# Minibinder substitutions against an N-acetylmuramoyl-L-alanine amidase

Target, from Eubacteriales: MQIINTDLRFRHGFTTRKSTKRIILHHSATEKNSVEEIHNFHKNNNGWNGIGYHFYVRKDGKIYRGRPENAVGAHAGNHNHDTIGICFEGNFELETMPKKQIIAGNELVNMLKKKYNISKVLAHKDVNATAYPGKNFPFGAIAMTFNIAETKEILRKVLADNANNPDLDYNRDSKVDVRDAKLILDIVDKNT

Starting binder: MSGLRFIEIDKEEFEELINNTKLLVEPRPGDNLAIYYIKDKKTDEEFFALKSEDGKYYKIILE

In silico complex, binder last:
Amino acid sequence: MQIINTDLRFRHGFTTRKSTKRIILHHSATEKNSVEEIHNFHKNNNGWNGIGYHFYVRKDGKIYRGRPENAVGAHAGNHNHDTIGICFEGNFELETMPKKQIIAGNELVNMLKKKYNISKVLAHKDVNATAYPGKNFPFGAIAMTFNIAETKEILRKVLADNANNPDLDYNRDSKVDVRDAKLILDIVDKNT
Amino acid sequence: MSGLRFIEIDKEEFEELINNTKLLVEPRPGDNLAIYYIKDKKTDEEFFALKSEDGKYYKIILE
Repeated sequence: MQIINTDLRFRHGFTTRKSTKRIILHHSATEKNSVEEIHNFHKNNNGWNGIGYHFYVRKDGKIYRGRPENAVGAHAGNHNHDTIGICFEGNFELETMPKKQIIAGNELVNMLKKKYNISKVLAHKDVNATAYPGKNFPFGAIAMTFNIAETKEILRKVLADNANNPDLDYNRDSKVDVRDAKLILDIVDKNT
Repeated sequence: MSGLRFIEIDKEEFEELINNTKLLVEPRPGDNLAIYYIKDKKTDEEFFALKSEDGKYYKIILE
């Protein structure tokens, strides 16, 4: 897993986070933006220090550092004090997430879960009144840790005639089919 | 030490696997991607067989 350091200039210093207990997942709500464009939007339009997210995952699977990892973020009102914010390039009310982006997101989430002993991964809409990160956001595929036994069972369920169970639509393309099974295999293959 | 292994096989071996093994779960129609869940009738060994989008075939072992 490669994490790209950025040369972003913030207006001020940072408050160090006293604890890291949760991960919160977001989308950019735009089809295409660089980390610099997000940073400049937060600075210039919102008047913030700079980018509020700690990490930004683009559609090609590249992961960019945003706000310093140990800093208090600016990504979820009243929930910044003990969280890491991860933003995903895209508007997932309107589009689906590319496989490379899903796999990169899962890899990053699992690294952070281990680093900080985190059990809670949340969507932005779970903590604030928003539709973000959108109805097509593949939360299950990104947030979960898959062991071999669970993987076997998930594959069996996805490959069975359960086409109407939305919990098995891991790539959030409104279908439960072989592509969900292949996504899980590719995630597990990347992590072993 | 858990592992996932993809073992490349040819088309003939793939077809023998899906024809001669008890199928626990019916495959879904797909474009050029297919995955079969297979349970060997004699050994109770469970594995998957994959026809990949690139036209290659695999036996998949999770253990």

The binder's β-sheet lies against two helical stretches of the target, roughly Ile148 to Ala160 and Val178 to Asp189, where hydrophobic and charged side chains mingle. Residues numbered up to 63 are the binder's, and higher numbers are the target's.

All structures and binding outcomes here are computed, not measured. Each design modifies the best so far, called the reference.

## 1. Arg28 to Ala, Leu62 to Ala

Loop residue Arg28 touches target Asp177, while Leu62, on the last strand, rests against Ile148, Thr151 and Lys152. This binder should bind far less avidly than the reference. No reliable pose emerges, possibly because alanine is too short to replace that packing.

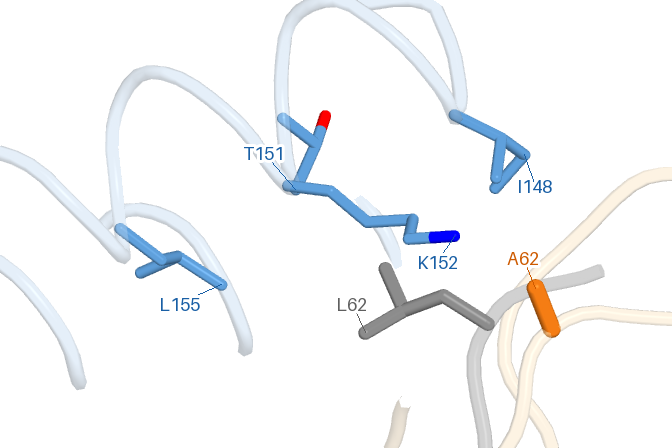
Leu62 to Ala near Ile148, Thr151 and Lys152, with the old side chain gray, the new one orange and target residues blue. The close-ups each come from a single predicted structure, whose polar contacts are dashed; the text follows the consensus of the predictions, so the two can differ.

## 2. Val25 to His, Leu33 to Ala, Ile35 to Asp

Val25 touches target Leu159 and Ala160, Leu33 meets Val178, Arg179 and Lys182, and Ile35 sits centrally against Leu159, Val178, Ala181 and Lys182. With these substitutions, predicted binding drops sharply. The binder finds no dependable placement, and burying aspartate among hydrophobic residues is a plausible cause.

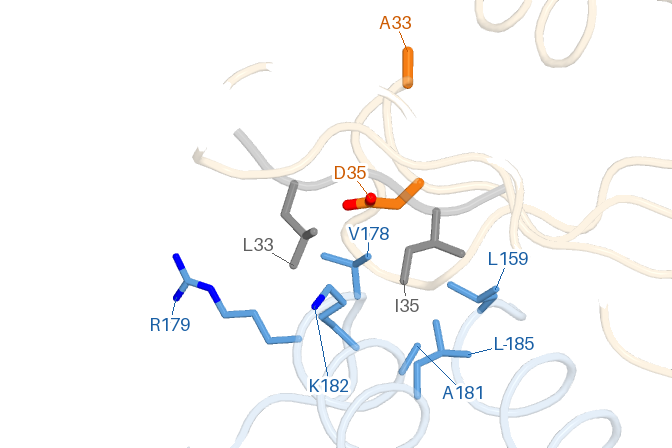
Ile35 to Asp and Leu33 to Ala, overlaid on the reference pose near Leu159, Val178 and Lys182.

## 3. Arg28 to Ser, Asp31 to Ser, Tyr37 to Phe

Arg28 contacts target Asp177, Asp31 forms a salt bridge with Arg179, and Tyr37 hydrogen-bonds to Arg156. The modelled complex is about as tight as the reference, which stays. The serines only graze the target, and Phe37 still leans on Arg156, so the lost polar contacts appear dispensable.

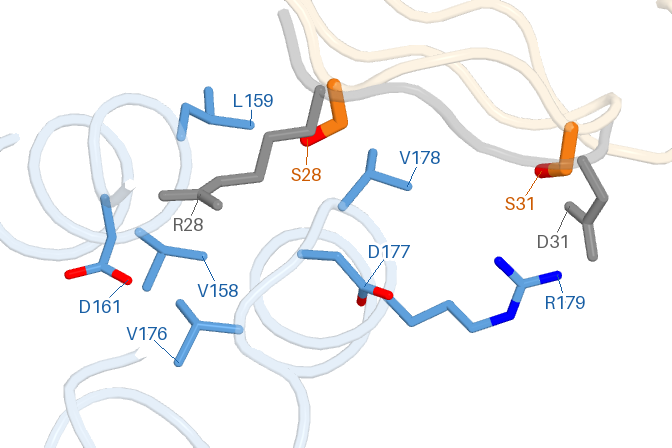
Arg28 to Ser and Asp31 to Ser near Asp177, Val178 and Arg179.

## 4. Ser2 to Leu, Tyr37 to Phe, Leu62 to Glu

Ser2 touches target Ile148, Tyr37 bonds to Arg156, and Leu62 covers Ile148, Thr151 and Lys152. This binder is expected to bind less avidly. Leu2 hardly reaches Ile148, and Glu62 pairs with Lys152 but leaves Thr151. An exposed salt bridge may be poor compensation for leucine's packing.

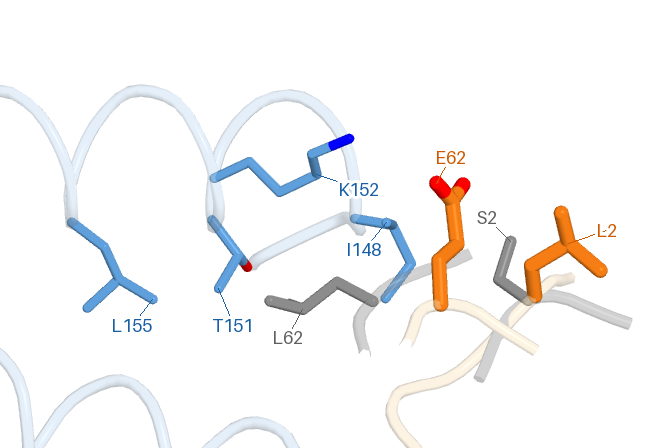
Leu62 to Glu and Ser2 to Leu near Ile148, Thr151 and Lys152.

## 5. Ile35 to Phe, Ile60 to Val

Ile35 lies against target Leu159, Val178, Ala181 and Lys182, and Ile60 against Leu185. Predicted binding goes up, making this the reference. Phe35 keeps those neighbours and adds Leu155 and Leu185, which Val60 only brushes. The ring probably fills the space between the helices better, though neither substitution is tested alone.

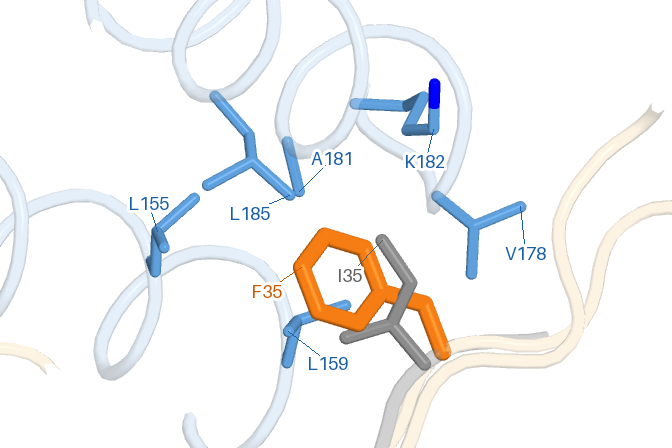
Ile35 to Phe among Leu155, Leu159, Val178, Ala181 and Leu185.

## 6. Leu33 to Tyr, Leu50 to Tyr, Leu62 to Gln

Leu33 contacts target Val178, Arg179 and Lys182, Leu50 meets Lys182, and Leu62 spans Ile148 to Leu155. The computed complex is much weaker, with no convincing pose. The tyrosines may crowd the interface, and glutamine removes hydrophobic surface at position 62.

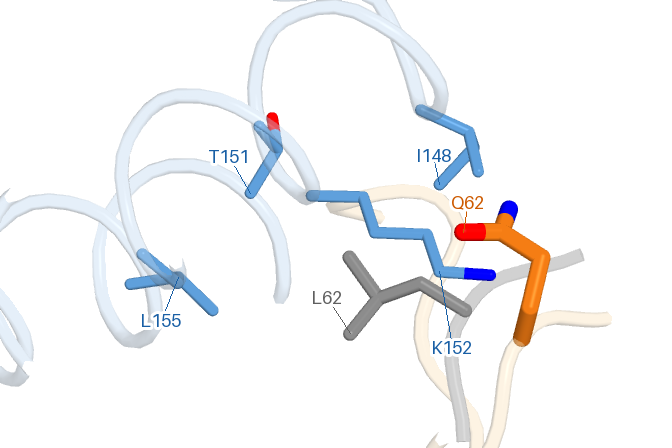
Leu62 to Gln, overlaid on the reference pose near Ile148, Thr151, Lys152 and Leu155.

## 7. Phe6 to Gln, Arg28 to Ser, Asp31 to Ser, Tyr37 to Phe

Phe6, on the first strand, touches target Leu185 and Asp189, and Tyr37 touches Arg156. Arg28 and Asp31 now lack stable contacts. This binder should bind more avidly, and it becomes the reference.

The pose shifts: Gln6 hydrogen-bonds to Lys182, Asp186 and Asp189, Ser28 bonds to the Leu159 backbone, and Glu26 pairs with Arg156. Phe37 stays on Arg156 and Ser31 remains free. An amide both donates and accepts hydrogen bonds, which likely suits this mixed-charge patch. Design 3 also points toward Gln6, but its different background leaves the credit uncertain.

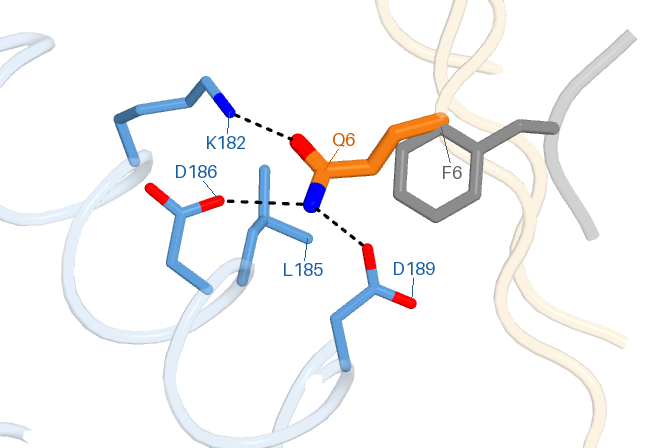
Phe6 to Gln near Lys182, Leu185, Asp186 and Asp189.

## 8. Gly30 to Asn, Ser52 to Asp

Gly30 has no lasting target contact, and Ser52 touches Lys182. Predicted binding stays put, as does the reference. Asn30 skims Asp161, Asn162 and Val176, while Asp52 meets Lys182 without a salt bridge, so neither seems to add much.

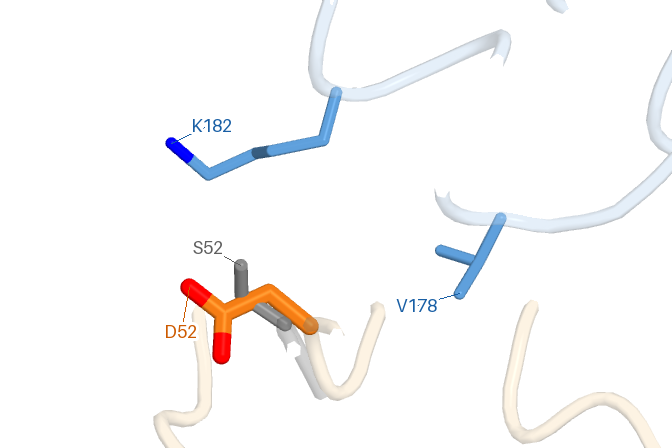
Ser52 to Asp near Val178 and Lys182.

## 9. Phe48 to His, Leu50 to Arg

On the fourth strand, Phe48 covers target Leu155, Arg156 and Leu159, and Leu50 covers Val178 and Lys182. The complex is predicted to bind far less tightly. No pose is trustworthy. Histidine is more polar than phenylalanine, and arginine may be repelled by Lys182.

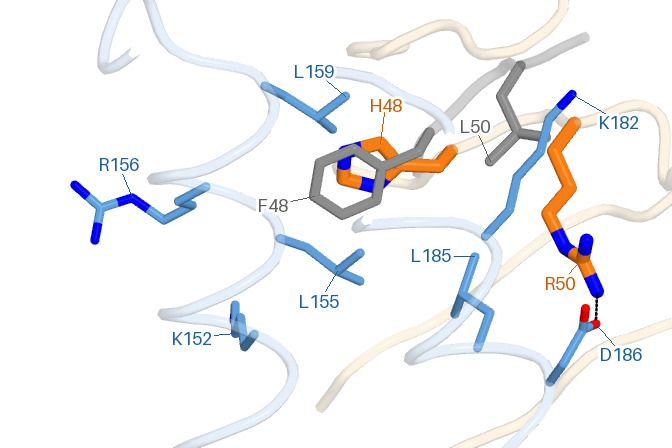
Leu50 to Arg and Phe48 to His near Leu155, Leu159 and Lys182.

## 10. Ser28 to Asp, Phe48 to Trp

Ser28 bonds to the backbone of target Leu159, and Phe48 rests on Leu155, Arg156 and Leu159. This binder should bind much less avidly. Asp28 disengages, Trp48 trades Arg156 and Leu159 for Lys152, and Gln6 loses its hydrogen bonds. Aspartate lacks serine's donor hydroxyl, and the larger ring may unseat the sheet.

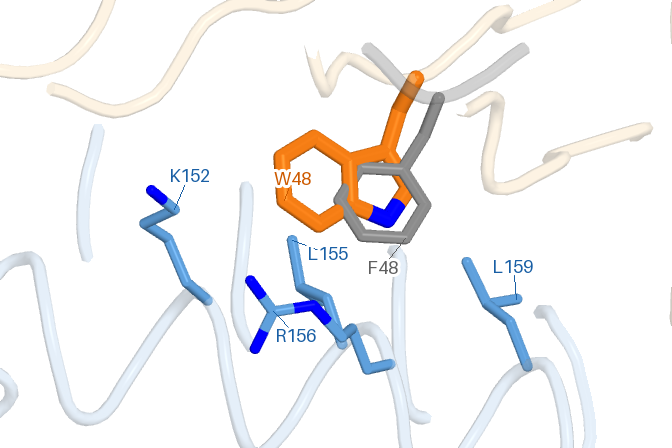
Phe48 to Trp near Lys152, Leu155, Arg156 and Leu159.

## 11. Tyr36 to Trp, Glu46 to Trp

Tyr36 grazes target Leu159, and Glu46 forms a salt bridge with Lys152. Computed binding falls steeply. The pose moves, neither tryptophan holds a contact, and Gln6's bonds disappear. The added bulk apparently offers nothing to replace the charge pair.

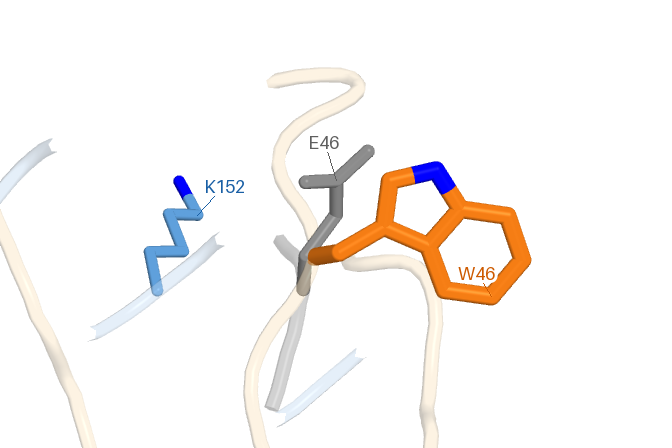
Glu46 to Trp near Lys152.

## 12. Phe35 to Tyr, Tyr36 to Arg, Val60 to Ala

Phe35 nestles among target Leu155, Val158, Leu159, Val178 and Ala181, Tyr36 brushes Leu159, and Val60 touches Leu185. The modelled complex is far weaker. Tyr35 bonds to the Val158 backbone but leaves Leu155, while Arg36 and Ala60 keep their predecessors' contacts. Burying a hydroxyl may be costly, but the contacts do not explain so large a loss.

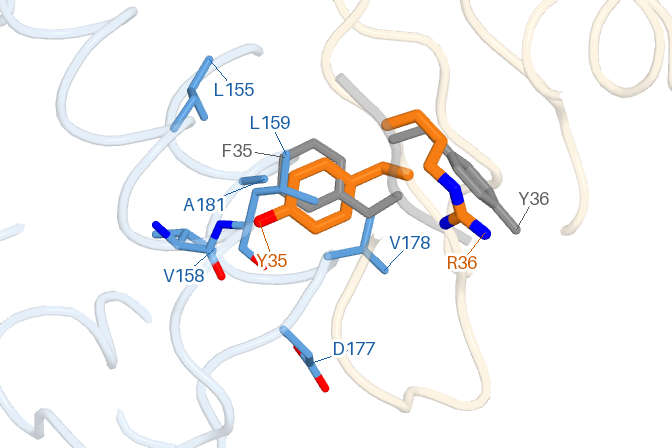
Phe35 to Tyr and Tyr36 to Arg near Leu155, Val158, Leu159 and Val178.

## 13. Gln6 to Arg, Ala34 to Arg, Glu53 to Pro, Tyr58 to Phe

Gln6 bonds to target Lys182, Asp186 and Asp189, Ala34 skims Val178, Glu53 touches Arg179, and Tyr58 touches Lys182. This binder is expected to bind far less avidly. Arg6 pairs with the aspartates but sits close to the like-charged Lys182, and the other new residues lose contact. The pose shifts, breaking the Glu26 salt bridge and Ser28 hydrogen bond, which probably outweighs the gains.

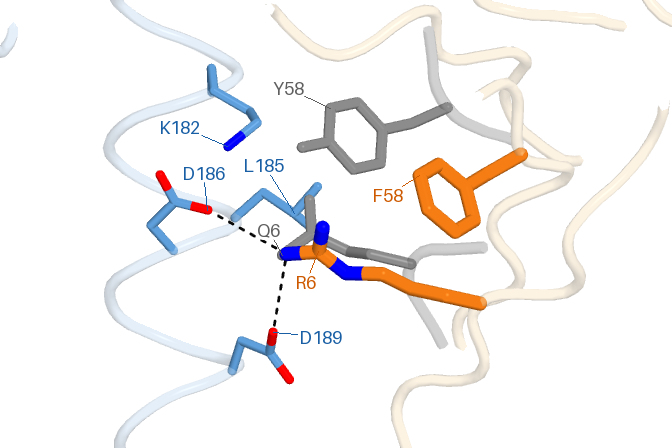
Gln6 to Arg and Tyr58 to Phe near Lys182, Asp186 and Asp189.

## 14. Pro29 to Glu, Gly30 to Asn, Leu33 to Pro

In the binder's loop, Pro29 touches target Ala160 and Asn162, while Gly30 and Leu33 have no persistent partners. Predicted binding rises, and this becomes the reference.

Glu29 makes a backbone-to-backbone hydrogen bond with Leu159, plausibly using the NH that proline lacks. Asn30 bonds to the backbones of Asp161 and Val176, and Ser31 to that of Val178. Pro33 stays off the target but may stiffen the loop. Asn30 only skims the target in design 8, so it probably depends on its new neighbours.

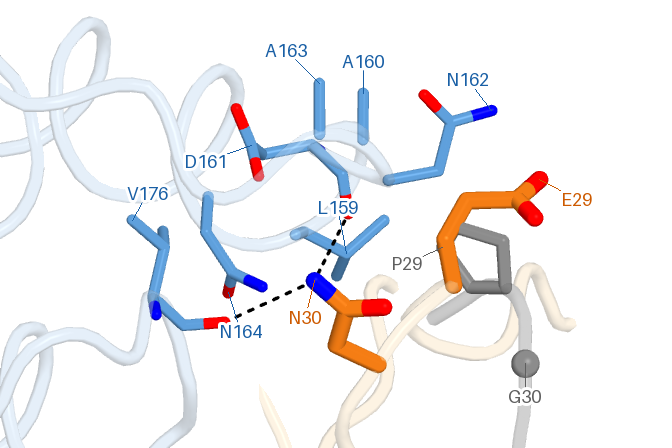
Pro29 to Glu and Gly30 to Asn near Leu159, Asp161, Asn162 and Val176.

## 15. Phe35 to Leu, Ser52 to Glu, Val60 to Tyr

Phe35 fills the central hydrophobic patch, Ser52 touches target Lys182, and Val60 touches Leu185. The complex is predicted to bind much less tightly. Leu35 retains only Leu159 and Val178, and Tyr60 stays on Leu185, while Gln6 loses Lys182, Leu185 and Asp186. Glu52 gains a salt bridge with Lys182, which seemingly cannot offset the poorer packing.

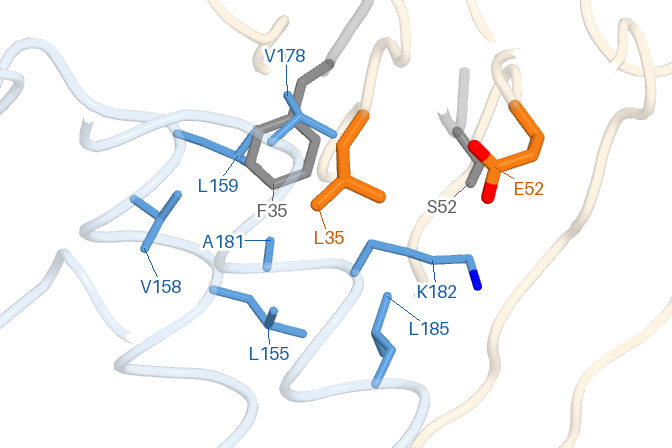
Phe35 to Leu and Ser52 to Glu near Leu155, Leu159, Val178 and Lys182.

## The resulting binder

Design 14 is the best overall and carries forward the substitutions from designs 5 and 7. It has a confidently modelled interface and far better predicted binding than the start.

Its sequence: MSGLRQIEIDKEEFEELINNTKLLVEPSENSNPAFYFIKDKKTDEEFFALKSEDGKYYKVILE

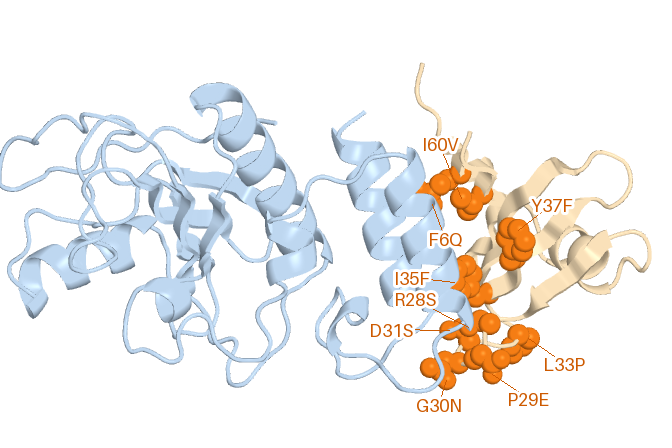
The final complex, with the target pale blue, the binder pale orange and side chains that differ from the start as orange spheres.

## What the target wants

The predictions favor a hydrophobic centre, with binder Phe35 and Phe48 against target Leu155 and Leu159. Leu50 extends it to Val178, Val60 and Leu4 to Leu185, and Leu62 to Ile148. Around the rim they favor a neutral amide at position 6, acids at 26 and 46 facing Arg156 and Lys152, and a loop at 28 to 31 that hydrogen-bonds to the target's backbone.

Although the substitutions come in groups, the predictions argue against polar or smaller residues at 35 and 62, histidine or tryptophan at 48, tyrosine or arginine at 50, and giving up packing for a salt bridge.